Researcher: The target is an HTH arsR-type domain-containing protein from Actinomycetes: MKDRELFHPEAGDISLDAILGALSDPIRRDVLRRIADEGALYCGDLSYDVVKSTMSHHFRVLRESGLMHTEREGKHRRITRRDNVIEQRFPGLLAAVGLPAGKGQWPD

The starting nanobody, numbered sequentially along its chain, is: QWQLVESGGGLVQAGGSLRLSCTASGFIFSISVMGWYRQTAGNEREWVALITSSGTTIYADSVKGRFTISRDNAKNTVYLQMNSLKPEDTAVYYCTAFAVPRGSPNWTLYWGQGTPVTVSS

The two are predicted to dock like this:
Amino acid sequence: MKDRELFHPEAGDISLDAILGALSDPIRRDVLRRIADEGALYCGDLSYDVVKSTMSHHFRVLRESGLMHTEREGKHRRITRRDNVIEQRFPGLLAAVGLPAGKGQWPD
Amino acid sequence: QWQLVESGGGLVQAGGSLRLSCTASGFIFSISVMGWYRQTAGNEREWVALITSSGTTIYADSVKGRFTISRDNAKNTVYLQMNSLKPEDTAVYYCTAFAVPRGSPNWTLYWGQGTPVTVSS
Repeated sequence: MKDRELFHPEAGDISLDAILGALSDPIRRDVLRRIADEGALYCGDLSYDVVKSTMSHHFRVLRESGLMHTEREGKHRRITRRDNVIEQRFPGLLAAVGLPAGKGQWPD
Repeated sequence: QWQLVESGGGLVQAGGSLRLSCTASGFIFSISVMGWYRQTAGNEREWVALITSSGTTIYADSVKGRFTISRDNAKNTVYLQMNSLKPEDTAVYYCTAFAVPRGSPNWTLYWGQGTPVTVSS
């Protein structure tokens, strides 16, 4: 069904509840940290000890929260962080929750 | 002038409980996020628990299942119920608020003075 475009919220539609909900899961936090370390990743390059449908759910939650951008490149999906959009909407939020690029700390 | 006033810290034996509270004043009532950070000796401040005005919560993994954050929007007050306390929970606990002051375009993270918690074995 080719009319299924990936939803990404506009800056004005990003909510704190969606952001904090997305950050409540340790896999989703780790995905964001790995993108920060590498700048961009492909969804297929990420391996966690969960089934494929669970990972698809995590990617959707991250994308629809506004934290992550997903771009189709042929058969592959390239994922990046939307830090500039989050900082425009909520200046300082990413640093406060331990998600700055390469310097972020998350408690265990 | 804004204030974040913490209370409830102190000395407690391992396995015990404490309830921290923090009242915000001088802010717009609908402060978007309130919560708690802590700083252990020799370490950076780390988030512990955060809560939105609609009740969405996140917890650091080290406290999940033992600590409960709650919020009374009418009193502009956030609480941290800390159960099953461990010596590793010894820290200065800081109340925090993430707010936009009176129509300012900038979100600002505000800090309380900190309340020390010591958990002895």

Modeller: All structures and effects on binding here are computed predictions, untested by experiment.

Researcher: What does W107A do in the binder's CDR3?

Modeller: It gives a far poorer predicted binder. W107 rests against target L16 and F90, whereas the alanine variant cannot be placed reliably. The large ring probably covers a hydrophobic patch that a methyl group cannot.

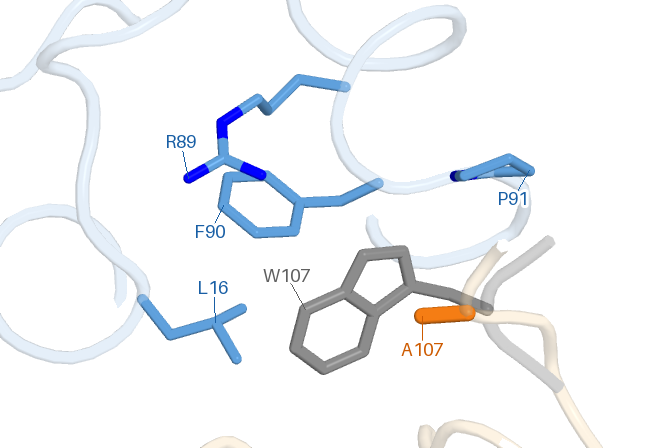
W107A is shown with target L16, R89, F90 and P91, the old side chain gray, the new orange and target residues blue. Throughout, dashed lines are the polar contacts of just the one model drawn; the text goes by what most predictions agree on, which may be fewer bonds.

Researcher: And S32F, in CDR1?

Modeller: It scores far below the starting design. S32 only grazes target L16, and with phenylalanine no dependable pose emerges. There may be too little room for a ring.

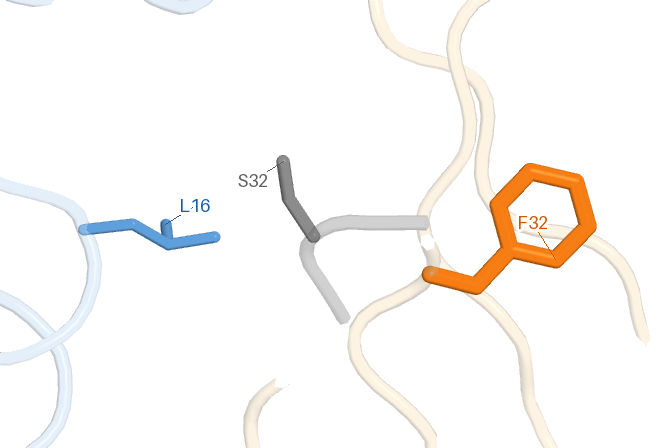
S32F appears beside target L16.

Researcher: What about F98N in CDR3?

Modeller: It is expected to be a much weaker binder. F98 lies against target L93 and A96, while asparagine leaves the binding mode uncertain. A small polar amide seems ill suited to that nonpolar helix surface.

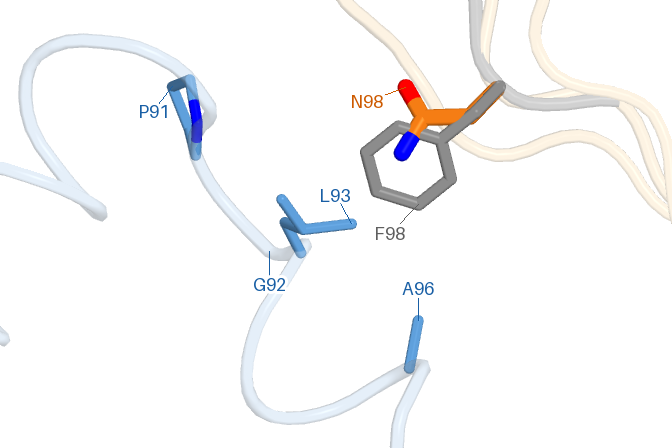
F98N is overlaid on the earlier pose, with target P91, L93 and A96.

Researcher: How does S54N fare in CDR2?

Modeller: The modelled interface deteriorates sharply. S54 hydrogen-bonds to target D17, and the variant has no reliable placement. Asparagine can also form hydrogen bonds, so its extra length may be the problem.

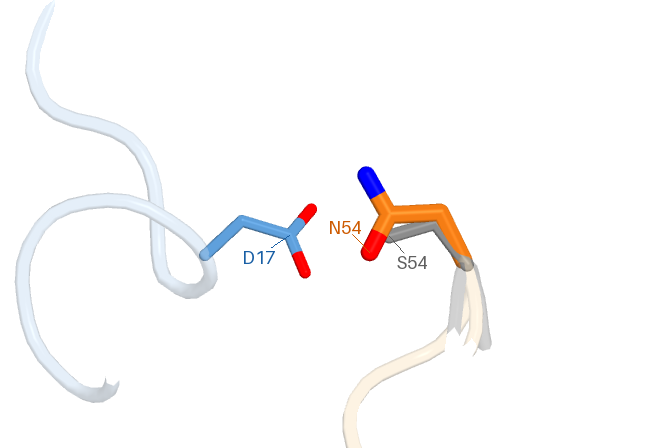
S54N is overlaid on the earlier pose beside target D17.

Researcher: What happens with I58V+F98Y+R102E, spanning CDR2 and CDR3?

Modeller: It is a better predicted binder and becomes the best design so far. V58 keeps isoleucine's contacts with target L20 and S24. Y98 retains target L93, trades A96 for L16, and hydrogen-bonds to the backbone of F90 and P91, presumably through its added hydroxyl. Binder position 102 has no lasting contact before or after. Tyrosine is a plausible contributor, but this trial isolates none of the mutations.

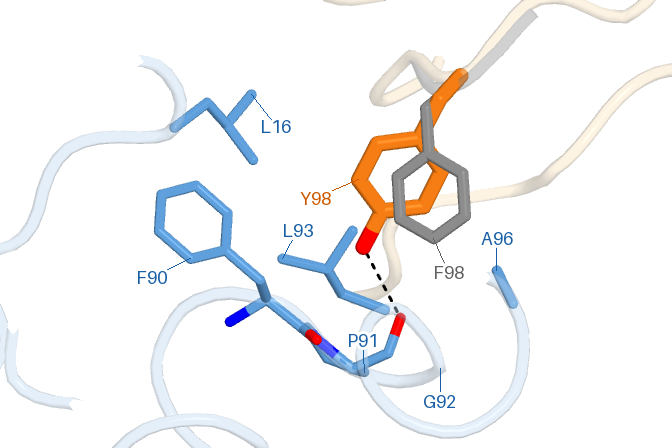
F98Y is shown among target L16, F90, P91, L93 and A96.

Researcher: With those carried forward, what does W107K do?

Modeller: That variant is predicted to bind far more weakly. W107 contacts target L16, F90 and P91 and hydrogen-bonds to the R89 backbone; lysine merely brushes P91. Binder L109 gains target A96, but framework residue W47 loses its hold on target V97. A flexible, charged chain apparently cannot replace the broad ring.

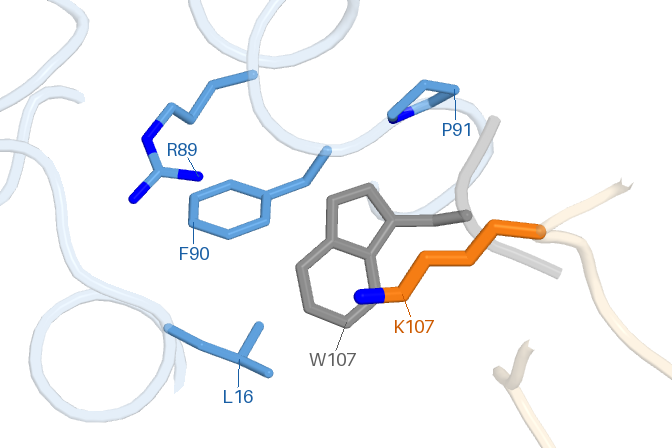
W107K appears with target L16, R89, F90 and P91.

Researcher: And Y98I?

Modeller: It scores below the best design so far. Isoleucine just skims target L93, losing tyrosine's L16 contact and backbone bonds to F90 and P91, although binder V33 gains target L20. Hydrophobicity alone seems insufficient here.

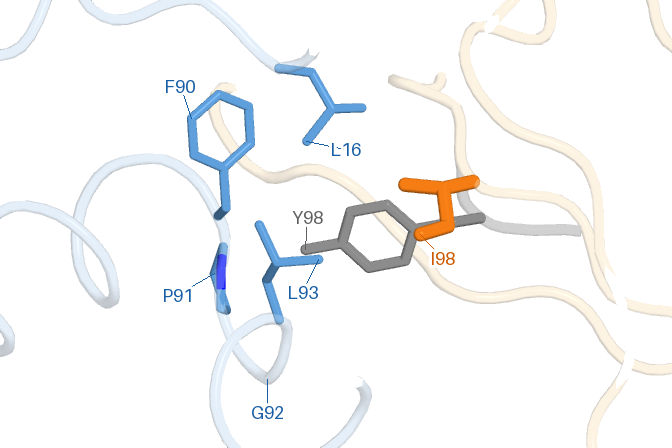
Y98I is shown with target L16, F90, P91 and L93.

Researcher: What comes of T56Y+V58I+W107D?

Modeller: A far poorer predicted binder, with no trustworthy pose. Beforehand, T56 in CDR2 hydrogen-bonds to target D17 and touches L20, V58 meets target L20 and S24, and W107 covers the patch around target F90. Aspartate on that nonpolar patch is probably costly, but the effects cannot be separated.

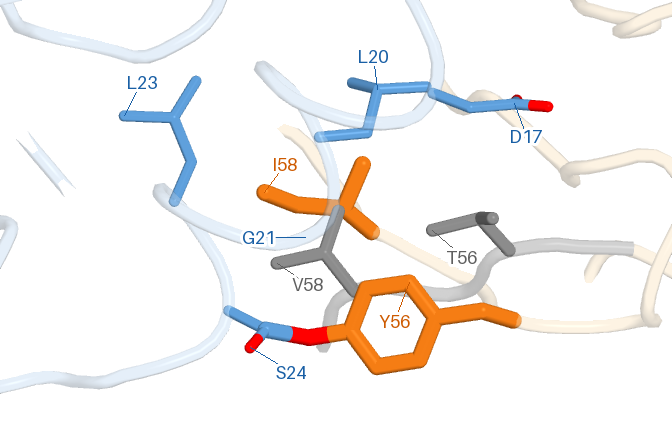
V58I and T56Y appear with target D17, L20, G21 and S24.

Researcher: How about T52K+W107Y+L109Y?

Modeller: This is expected to be a much weaker binder, and its placement is unresolved. In the best design so far, T52 in CDR2 hydrogen-bonds to target D17 and sits against L20, while L109 in CDR3 hardly reaches target A96. Lysine may be too long, or tyrosine may cover less than W107 does, but no single mutation can be blamed.

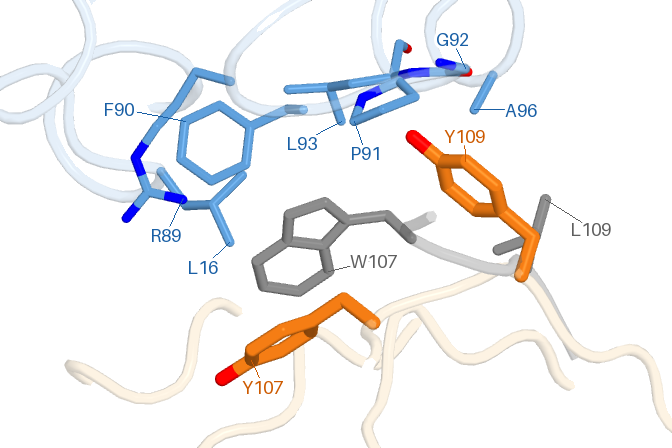
W107Y and L109Y are overlaid on the earlier pose, with target L16, F90, P91 and A96.

Researcher: What does V33W do in CDR1?

Modeller: It scores about level, so valine stays. V33 touches target L16; tryptophan also reaches L20, L93 and V97. The pose shifts, and the binder's framework gains backbone bonds to target A95 and A96 but loses that to V97. Binder T52 also loses its bond to target D17, and binder L50 leaves target L20. Gains and losses appear to cancel.

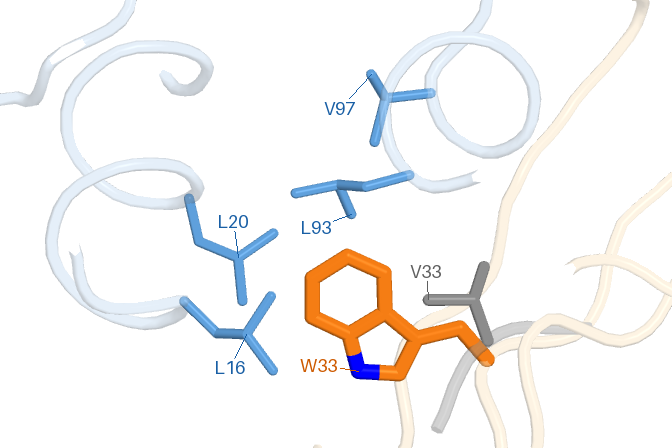
V33W is shown with target L16, L20, L93 and V97, the old binder overlaid on the new pose.

Researcher: And I31T, in the same loop?

Modeller: The modelled interface improves, and T31 is carried forward. Isoleucine makes no persistent contact, and threonine only grazes target L16. Binder W47 gains target R29, while binder L50 loses target L20. These contacts do not clearly explain the gain.

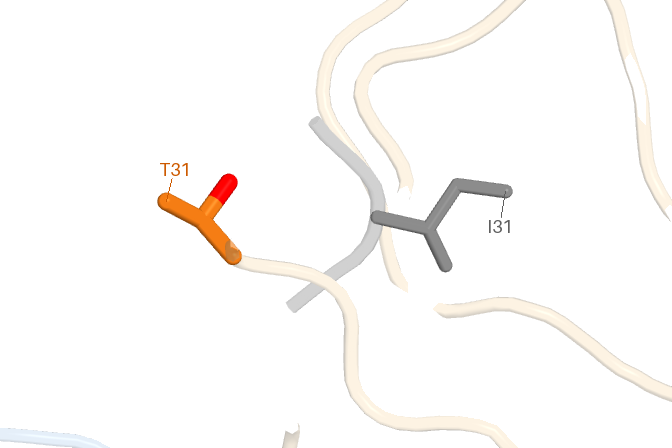
I31T is shown with the old binder overlaid on the new pose and no target residue near enough to draw.

Researcher: What about V58W?

Modeller: Predicted binding is essentially unchanged, and V58 stays. Valine meets target L20, L23 and S24; tryptophan adds R29 and V97. As the pose moves, binder V33 swaps target L16 for L20, binder Y37 switches its backbone bond from target A96 to A95, and binder W47 loses target R29. The bulk seems to rearrange the interface without benefit.

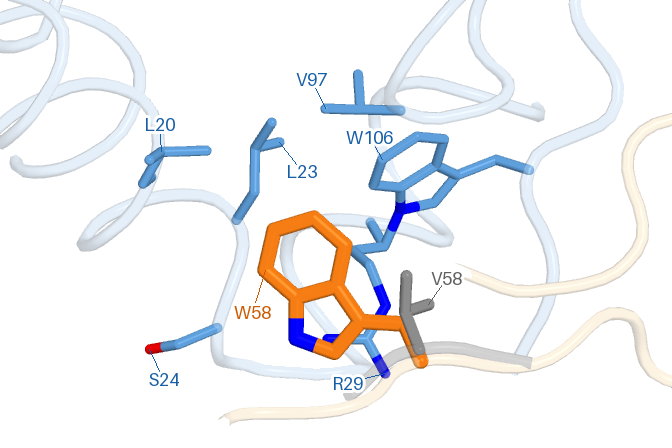
V58W appears with target L20, L23, S24, R29 and V97, the old binder overlaid on the new pose.

Researcher: How does T56I fare?

Modeller: It is predicted to bind more tightly and becomes the best design so far. Isoleucine gives up threonine's hydrogen bond to target D17 but rests against both D17 and L20, and binder L50 regains target L20. With binder T52 and S54 still bonding to the aspartate, nonpolar packing may be worth more here.

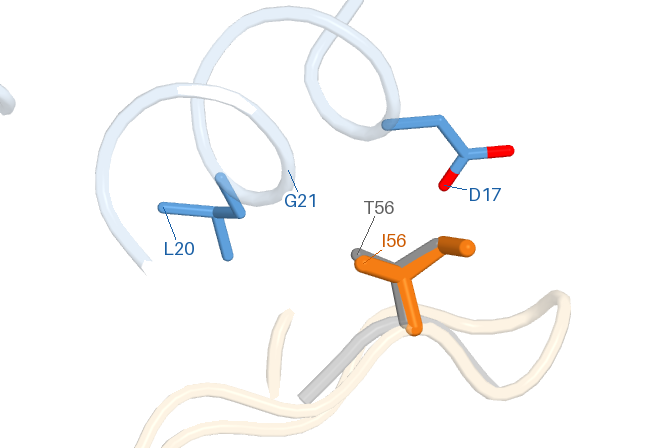
T56I is shown beside target D17, L20 and G21.

Researcher: And L50I, in CDR2?

Modeller: It scores far below the best design so far. Leucine presses against target L20, whereas isoleucine only skims L20 and V97. Binder T52, I56 and W107 also lose packing against target D17, L20 and P91, respectively. Branching nearer the backbone may disturb the wider fit.

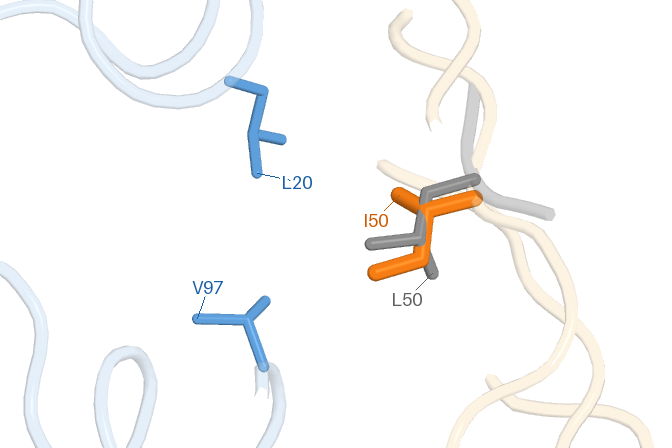
L50I appears with target L20 and V97.

Researcher: What does Y98L do?

Modeller: The modelled interface deteriorates greatly. Leucine keeps target L93 but loses the packing against L16 and F90 and the backbone bonds to F90 and P91. Binder L50 and I56 also come away from target L20. As with Y98I, an aliphatic chain seems unable to replace tyrosine's ring and hydroxyl.

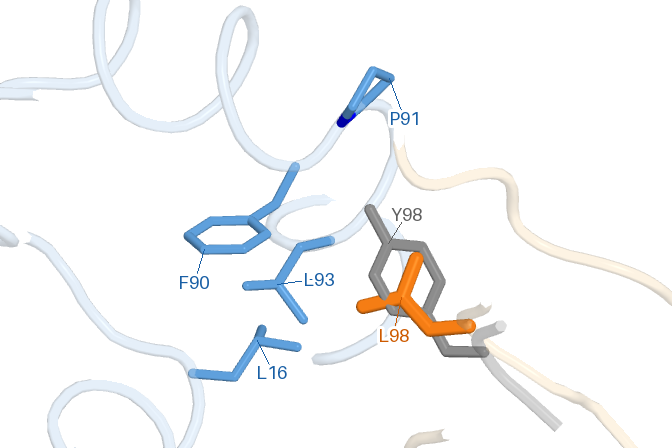
Y98L is shown among target L16, F90, P91 and L93.

Researcher: What about V33L+L50Y+Y59G, across CDR1 and CDR2?

Modeller: It scores about the same and is not kept. In a shifted pose, binder residue 33 moves from target L16 and L20 to A96, and residue 50 from target L20 to V97. G59 loses tyrosine's faint touch on target R29. New packing around target A95 to G98 may offset the losses.

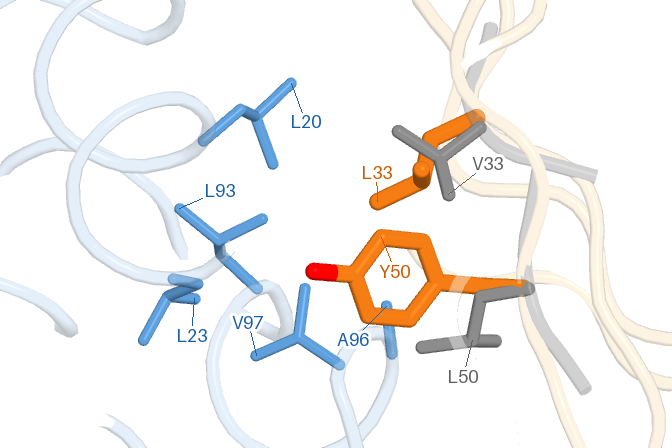
V33L and L50Y appear with target L20, A96 and V97, the old binder overlaid on the new pose.

Researcher: And I56Y?

Modeller: It is a far poorer predicted binder. Isoleucine sits against target D17 and L20, while tyrosine meets G21 instead. The ring is probably too large for the same niche.

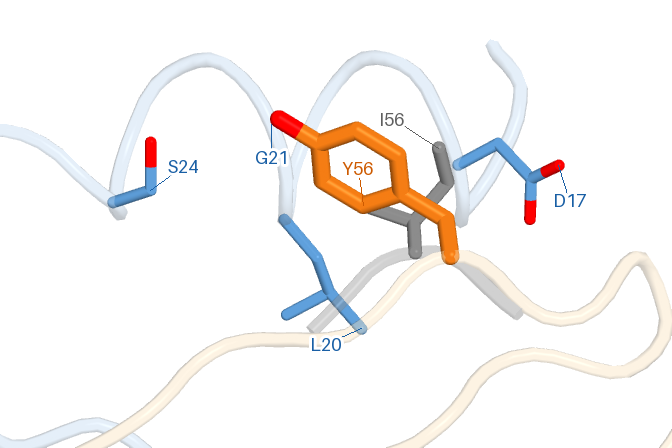
I56Y is shown with target D17, L20, G21 and S24.

Researcher: Which design is best overall?

Modeller: The one carrying I31T+T56I+I58V+F98Y+R102E. Its interface is confidently modelled, and it is expected to be a much stronger binder than the start: QWQLVESGGGLVQAGGSLRLSCTASGFIFSTSVMGWYRQTAGNEREWVALITSSGITVYADSVKGRFTISRDNAKNTVYLQMNSLKPEDTAVYYCTAYAVPEGSPNWTLYWGQGTPVTVSS

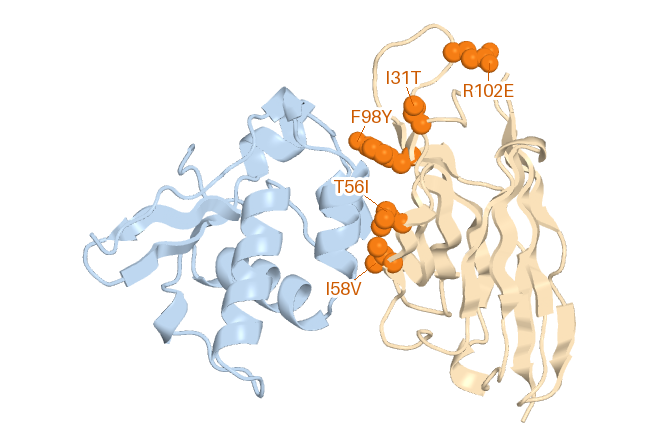
The final complex has the target in pale blue and the binder in pale orange, with mutated side chains as orange spheres.

Researcher: What does this target want from a binder?

Modeller: The predictions favor CDR3 aromatics over the target's L16, F90, P91 and L93: tryptophan at 107, and tyrosine at 98, which also bonds to the target backbone. In CDR2 they favor the short hydroxyl side chains T52 and S54 for target D17, and aliphatic L50, I56 and V58 around target L20. Binder V33 adds nonpolar packing, and T31 is preferred for unclear reasons. In the framework, Y37 and W47 bond to the backbone of target A96 and V97, and D61 forms a salt bridge with target R29, though no trial tests these positions.

The predictions argue against alanine or lysine at binder position 107, nonaromatic residues at 98, and S32F, S54N, L50I or I56Y. Tryptophan at 33 or 58 reaches more of the target but shifts the pose for no predicted gain.